User: What is the target, and how does the starting design sit on it?

Target: MEKYKYISFEGKRIRVYWLRGEYCVIDKDLAEFFSITKKYLLFTASINKERFSEFDVFLINDIEYHKIKKHNNMLLSGVRRKIYAFNLKGIITIAQRTLKSEIAAKLSIWVIRTVVNNENFDIFELLRSGGTADILKET

Starting binder: DKKEKKKEFKKLVIETIEIAIEILQDDDDDDDFEDVIELLFEFLAEQMPDDFAELIKKFRSAVRKAMKKDDFDVEDLIDIMRKYLDKFAAQ

Predicted starting complex, target first:
């Protein structure tokens, strides 16, 4: 059974699910985390679609839906609907396009500061390796 | 050139309005859609060539007028969007 976890930023929590080999958040939870509507979040993603890969934002399938529903019955109020998931890169990318959200703006700044100010973090070595810092790593 | 920019903007506007309609038709929650409308017009204003300025102004005015009605619902908004889709396509 895949378990979900919570992460916190600026006094708010968000559920994180293990989907397709990555930690992801779902659209309604991300919208709540940013204090915006789901419709606004999805419209923002759509008009910035060129900034996402197919792995960064995706429509969950039936198996994934049942996994999420089983762990969180109150999230899914009985009507099957489209649910989009965002991986870490997707979360950061959409945050940079949702700067009217105070939490999204703070997250964007925090990521930049974490990368730039990490003395164990060589930007040239990271670029040479093609690697990405995974700040949501779990066991 | 100016003719290519107009063609690119027309395509962008049509796609953007179609996406907005799809999102507004999602009835799985009771979320307010005013923020989507605000973002739509901010986006169109950022991209707008002079040729489309008057049509965008009319579109925005029609939406604002409809949203002030006592019996306004989202289907009225979608109807306006579809009418202006046709107008942008004909421009």
């Amino acid at each position: 059974m895949e378990k979900y976890k919570y992460i916190s930023f600026e006094g708010k929590r968000i559920r994180v699910y293990w989907l397709r080999g990555e930690y992801c958040v779902i659209d309604k939870d991300l919208a709540e985390f940013f204090s915006i509507t789901k419709k606004y979040l999805l419209f923002t993603a759509s008009i910035n679609k060129e900034r996402f890969s197919e792995f960064d934002v995706f429509l969950i399938n039936d198996i994934e839906y049942h996994k999420i529903k089983k762990h969180n019955n109150m999230l899914l109020s009985g009507v099957r609907r489209k649910i989009y998931a965002f991986n870490l890169k997707g979360i950061i990318t959409i945050a940079q396009r949702t700067l009217k959200s105070e939490i999204a703006a703070k997250l964007s700044i925090w990521v930049i500061r974490t990368v730039v100010n990490n003395e164990n973090f060589d930007i040239f070595e990271l670029l040479r390796s093609g690697g990405t810092a995974d700040i949501l790593k779990e066991t | 050139d100016k003719k290519e920019k107009k063609k690119e903007f027309k395509k962008l506007v049509i796609e953007t309005i179609e996406i907005a309609i799809e999102i507004l038709q999602d009835d799985d929650d009771d979320d307010d859609f005013e923020d989507v409308i605000e973002l739509l017009f901010e986006f169109l204003a950022e991209q707008m060539p002079d040729d489309f300025a008057e049509l965008i102004k009319k579109f925005r005015s029609a939406v604002r007028k409809a949203m002030k009605k006592d019996d306004f619902d989202v289907e009225d908004l979608i109807d306006i969007m579809r009418k202006y889709l046709d107008k942008f396509a004909a421009q």

Model: The target is a KilA-N DNA-binding domain-containing protein from unclassified Elusimicrobiota, possibly just one domain of it. All structures and binding outcomes here are computed predictions, not measurements.

The 91-residue minibinder lays its first two helices against a target helix. Binder Thr16, Ile19, Ala20, Ile23, Val36, Leu39 and Leu40 surround the target's Phe43, while the binder's own Phe43 meets target Ile47. Nearby, binder Asp26 and Asp28 form salt bridges with target Lys38, and binder Asp35 hydrogen-bonds to target Thr37. This design is the first template, the running best on which each mutant is built.

User: What does D26K do, in the binder's first helix?

Model: It is predicted to diminish binding sharply. Asp26 pairs with target Lys38 and hydrogen-bonds to the backbone of target Lys39, whereas the mutant has no reliable placement. A positive charge beside these lysines probably turns attraction into repulsion.

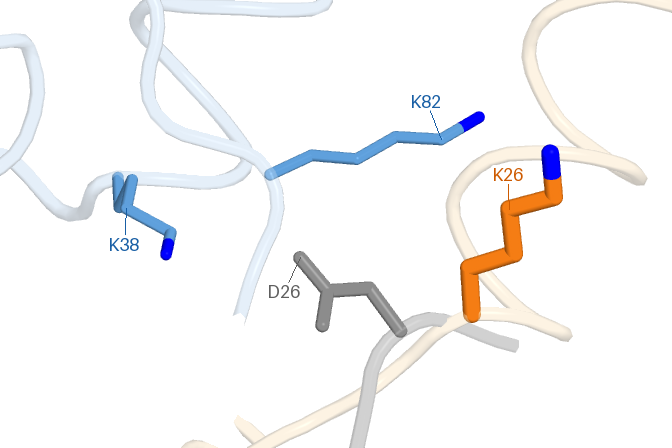
D26K near target Lys38 and Lys82, with the old side chain gray, the new one orange and target residues blue. Here and below, any dashes link polar atoms that lie close in one sampled model; the text follows the consensus of the predictions, so the two can differ.

User: And I19A, in the same helix?

Model: The predicted effect is positive, and this mutant becomes the template. Ile19 rests against target Phe43 and Ser46, which alanine only grazes, and binder Glu15 gains a salt bridge to target Lys49. A smaller side chain may let the helix settle more comfortably.

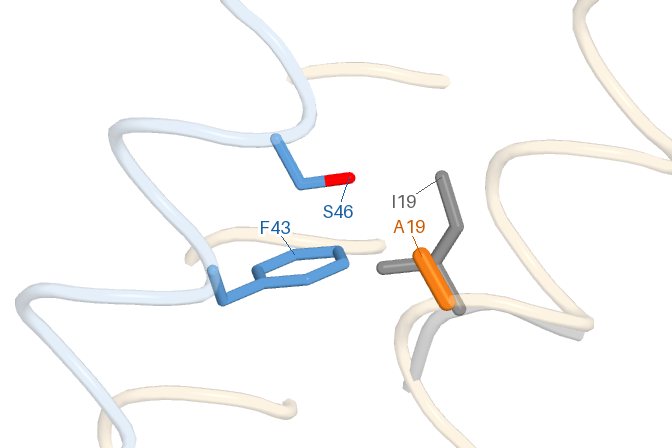
I19A with target Phe43 and Ser46.

User: How about E42K, in the second helix?

Model: Predicted binding is essentially unchanged, so the template stays. Neither side chain keeps a contact with the target. Binder Glu15 loses its bridge to target Lys49, apparently at little cost.

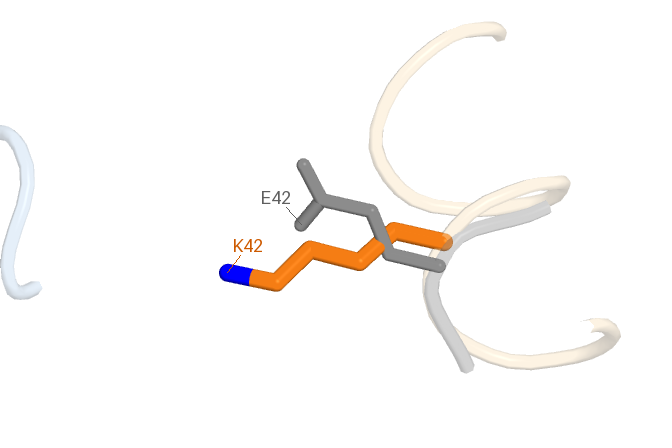
E42K, with no target residue close enough to show.

User: What if Glu15 is shortened, with E15D?

Model: That is expected to neither help nor hurt. Aspartate, one carbon shorter, no longer reaches target Lys49, again suggesting that this salt bridge contributes little.

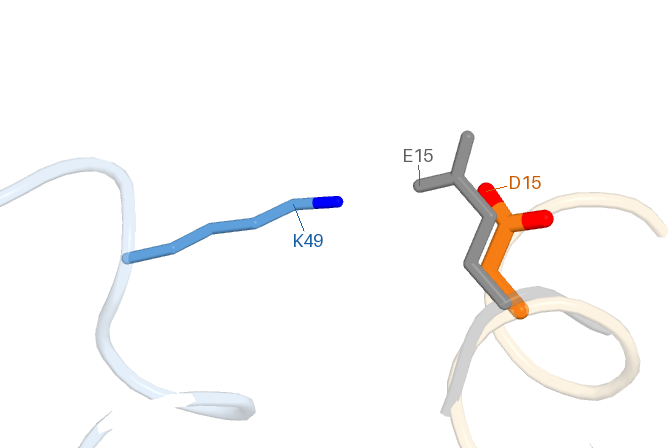
E15D with target Lys49.

User: What happens with A19L?

Model: The predicted effect is strongly negative. Alanine lightly brushes target Phe43 and Ser46, while leucine presses on Ser46 alone. Since alanine outperforms both isoleucine and leucine, this spot seems to have little room for bulk.

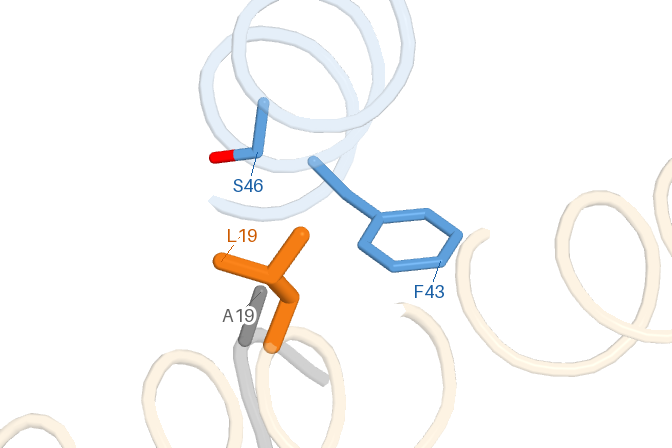
A19L with target Phe43 and Ser46.

User: And D30L/L39V, in the loop and second helix?

Model: Together they are expected to hurt considerably. Binder position 30 has no lasting target contact either way. Leu39 touches target Tyr40, Phe43, Thr44 and Ile47, and the shorter valine loses Thr44. New salt bridges, from binder Asp32 to target Lys39 and binder Glu38 to target Lys100, do not compensate. Looser packing is a plausible cause, but either substitution could be responsible.

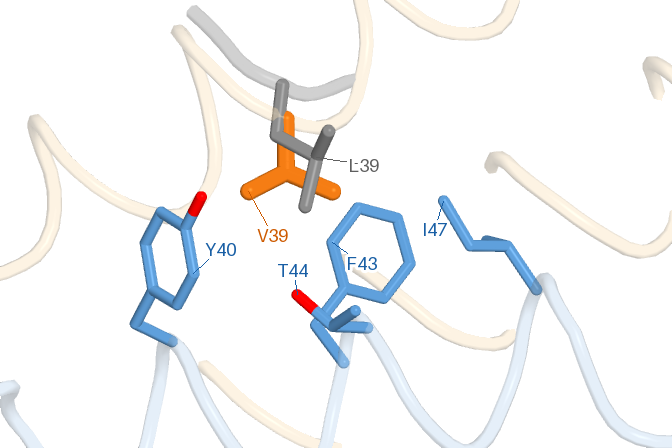
L39V with target Tyr40, Phe43, Thr44 and Ile47.

User: What about L39F?

Model: It is predicted to diminish binding greatly. Leucine's fit among those four target residues gives way to an uncertain binding arrangement. The rigid ring is probably too large or the wrong shape.

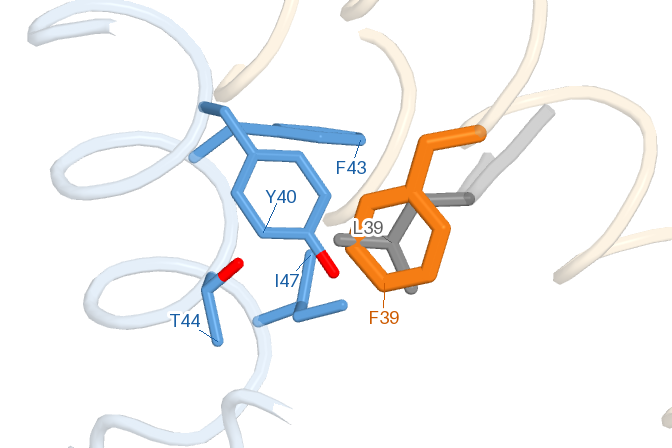
L39F with target Tyr40, Phe43, Thr44 and Ile47.

User: How does D30Y fare, in the loop?

Model: Its predicted effect is negative. Neither residue steadily touches the target, so the contacts don't explain it. Aspartate may support the loop's shape or its attraction to this basic surface, so D30L may also have contributed to the earlier drop.

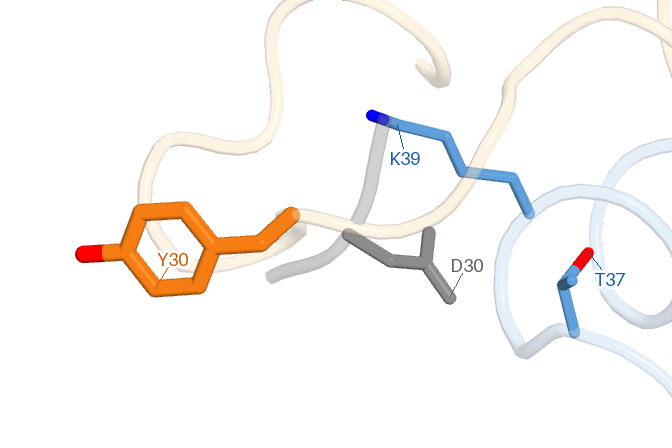
D30Y near target Thr37 and Lys39.

User: What does I23V/L40K do, with one substitution in each helix?

Model: The pair is expected to hurt badly. Binder Ile23 covers target Lys39, Leu42 and Phe43, and binder Leu40 also leans on that ring. The mutant cannot be placed with confidence. Valine removes nonpolar surface and lysine brings charge into a greasy patch, but their effects can't be separated.

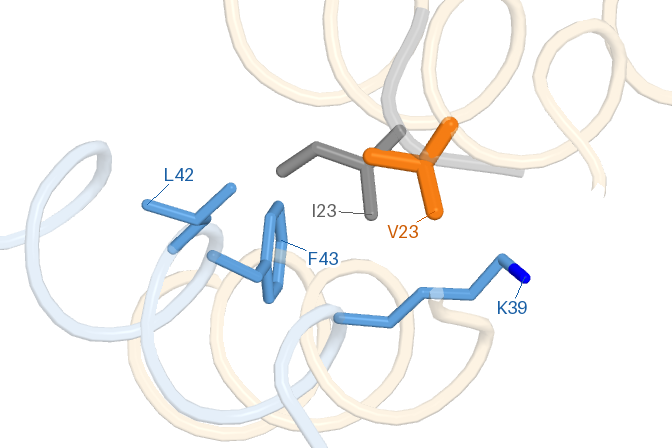
I23V, laid onto the template's pose, with target Lys39, Leu42 and Phe43.

User: And A20L/I78L, in the first and fourth helices?

Model: This mutant is predicted to boost binding and becomes the template. Like alanine, Leu20 contacts target Phe43, while position 78 stays off the interface. Binder Leu24 and Phe33 now lie against target Lys39, and the bridge from binder Glu15 disappears. Leu20 may fill the space around the ring better, though Leu78 could contribute through the binder's fold.

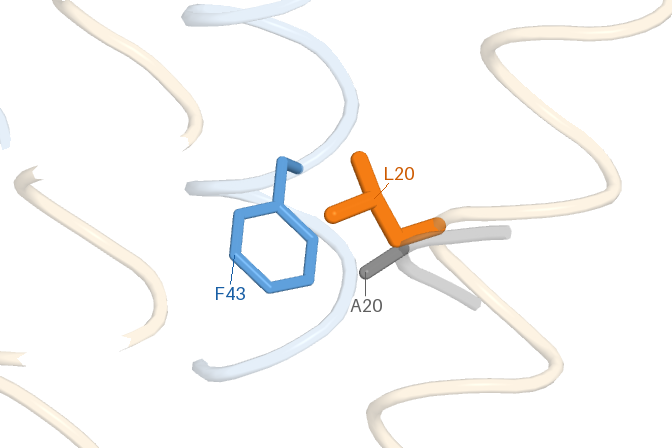
A20L with target Phe43.

User: What about V36D/F43W, both in the second helix?

Model: The predicted effect is severely negative. In the template, binder Val36 sits against target Lys39 and Phe43, and binder Phe43 against target Ile47. The mutant finds no dependable pose. Burying aspartate is probably costly, and tryptophan may crowd its neighbors, but neither is tested alone.

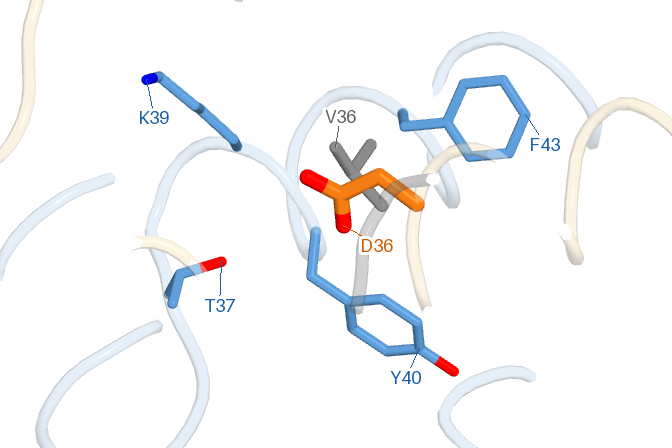
V36D with target Thr37, Lys39, Tyr40 and Phe43.

User: What does D35E change?

Model: Its predicted effect is neutral. Asp35 hydrogen-bonds to target Thr37, touches Tyr40 and pairs with Lys100. Glutamate keeps only the Tyr40 contact, while binder Asp28 gains a bridge to target Lys38. These polar contacts seem exchangeable.

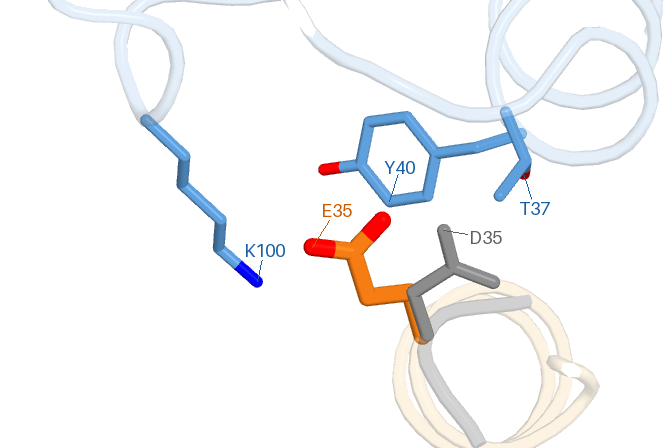
D35E with target Thr37, Tyr40 and Lys100.

User: And F43Y on the binder?

Model: Binding is predicted to stay about level. Both rings rest on target Ile47, so the added hydroxyl appears tolerated. Binder Asp29 gains a backbone hydrogen bond with target Lys39, without evident benefit.

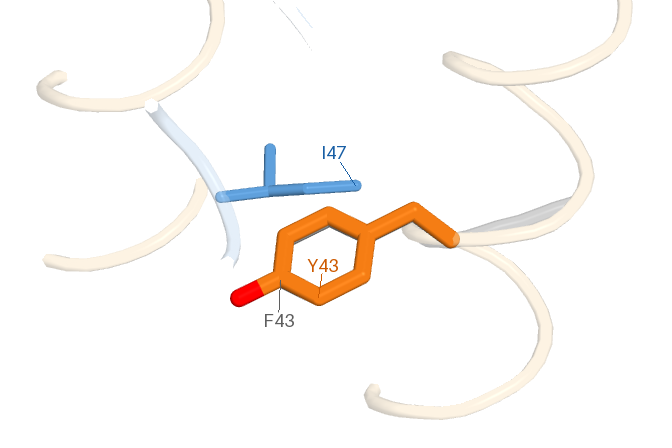
F43Y with target Ile47.

User: What if they are combined as D35E/F43Y?

Model: Again the predicted effect is negligible, and the template stands. Binder Tyr43 holds the contact with target Ile47. Glu35 touches target Tyr40 and hydrogen-bonds to Thr37, including its backbone, but lacks the bridge to Lys100. Either acid seems to serve.

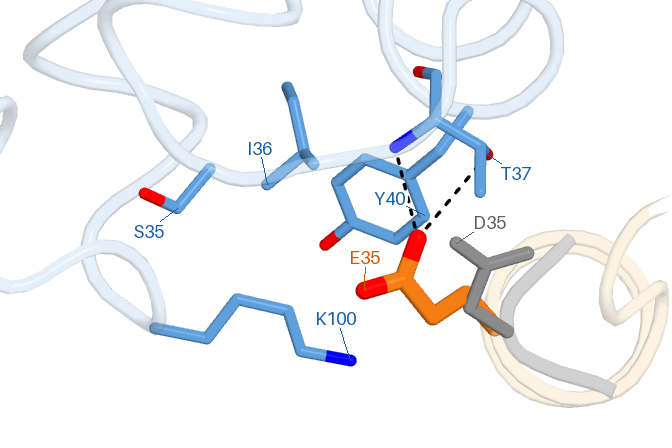
D35E with target Ser35, Ile36, Thr37, Tyr40 and Lys100.

User: How about D28E/F33H, in the loop and second helix?

Model: They are expected to make little difference. Glu28 keeps aspartate's salt bridge to target Arg81 and adds some packing. His33 lies against target Lys39 as phenylalanine does and adds a hydrogen bond, while binder Leu24 loses touch with that lysine. Gains and losses may cancel.

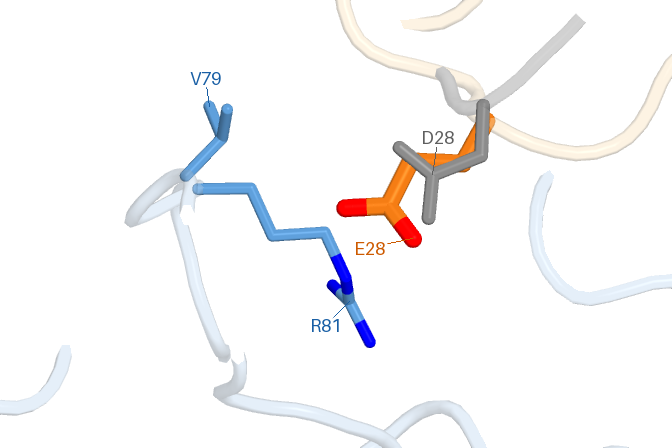
D28E with target Val79 and Arg81.

User: And D35E/V36A?

Model: This pair is predicted to diminish binding substantially. Glu35 retains target Tyr40 and Lys100 but loses the hydrogen bond to Thr37. Ala36 still touches target Phe43 but, unlike valine, misses Lys39. Because D35E alone is neutral, the lost bulk at position 36 is the likelier cause.

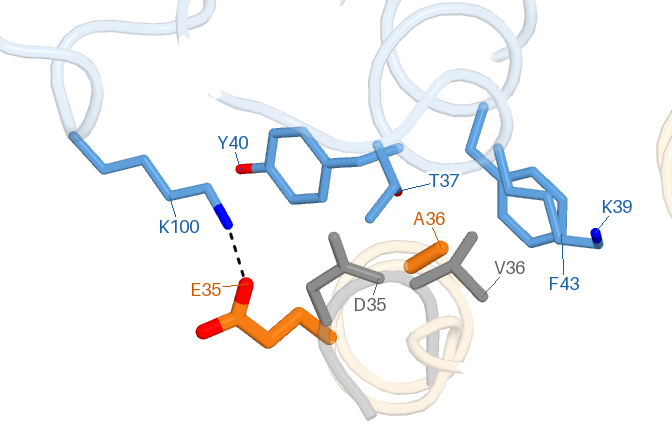
D35E/V36A with target Thr37, Lys39, Tyr40, Phe43 and Lys100.

User: Which design comes out best overall?

Model: The template carrying I19A/A20L/I78L. It has a confidently modeled interface and is predicted to bind far better than the start.

Final binder: DKKEKKKEFKKLVIETIEALIEILQDDDDDDDFEDVIELLFEFLAEQMPDDFAELIKKFRSAVRKAMKKDDFDVEDLLDIMRKYLDKFAAQ

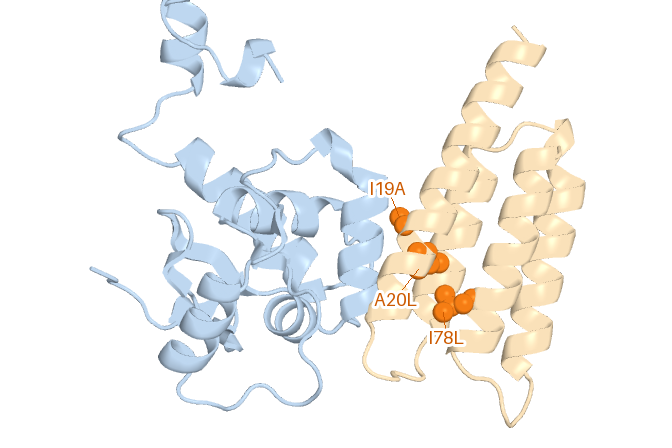
The final complex, with the target pale blue, the binder pale orange and side chains that differ from the start as orange spheres.

User: What does this target want from a binder?

Model: The predictions favor a closely fitted nonpolar cradle around target Phe43, extending to Lys39, Tyr40 and Ile47. On the binder, that means a small alanine at 19, leucine at 39, valine at 36, and phenylalanine or tyrosine at 43. Leu20, Ile23 and Leu40 complete the cradle, though their support comes from paired substitutions.

Around it, they favor acidic residues facing the target's lysines and arginine. Aspartate is preferred at binder positions 26 and 30, while either acid appears acceptable at 28 and 35. The salt bridge from binder position 15 looks dispensable.

They disfavor bulk at 19, phenylalanine at 39, lysine at 26 and tyrosine at 30. Shrinking side chains at 23, 36 or 39, or placing charge at 36 or 40, also looks risky, although those changes appear only in pairs.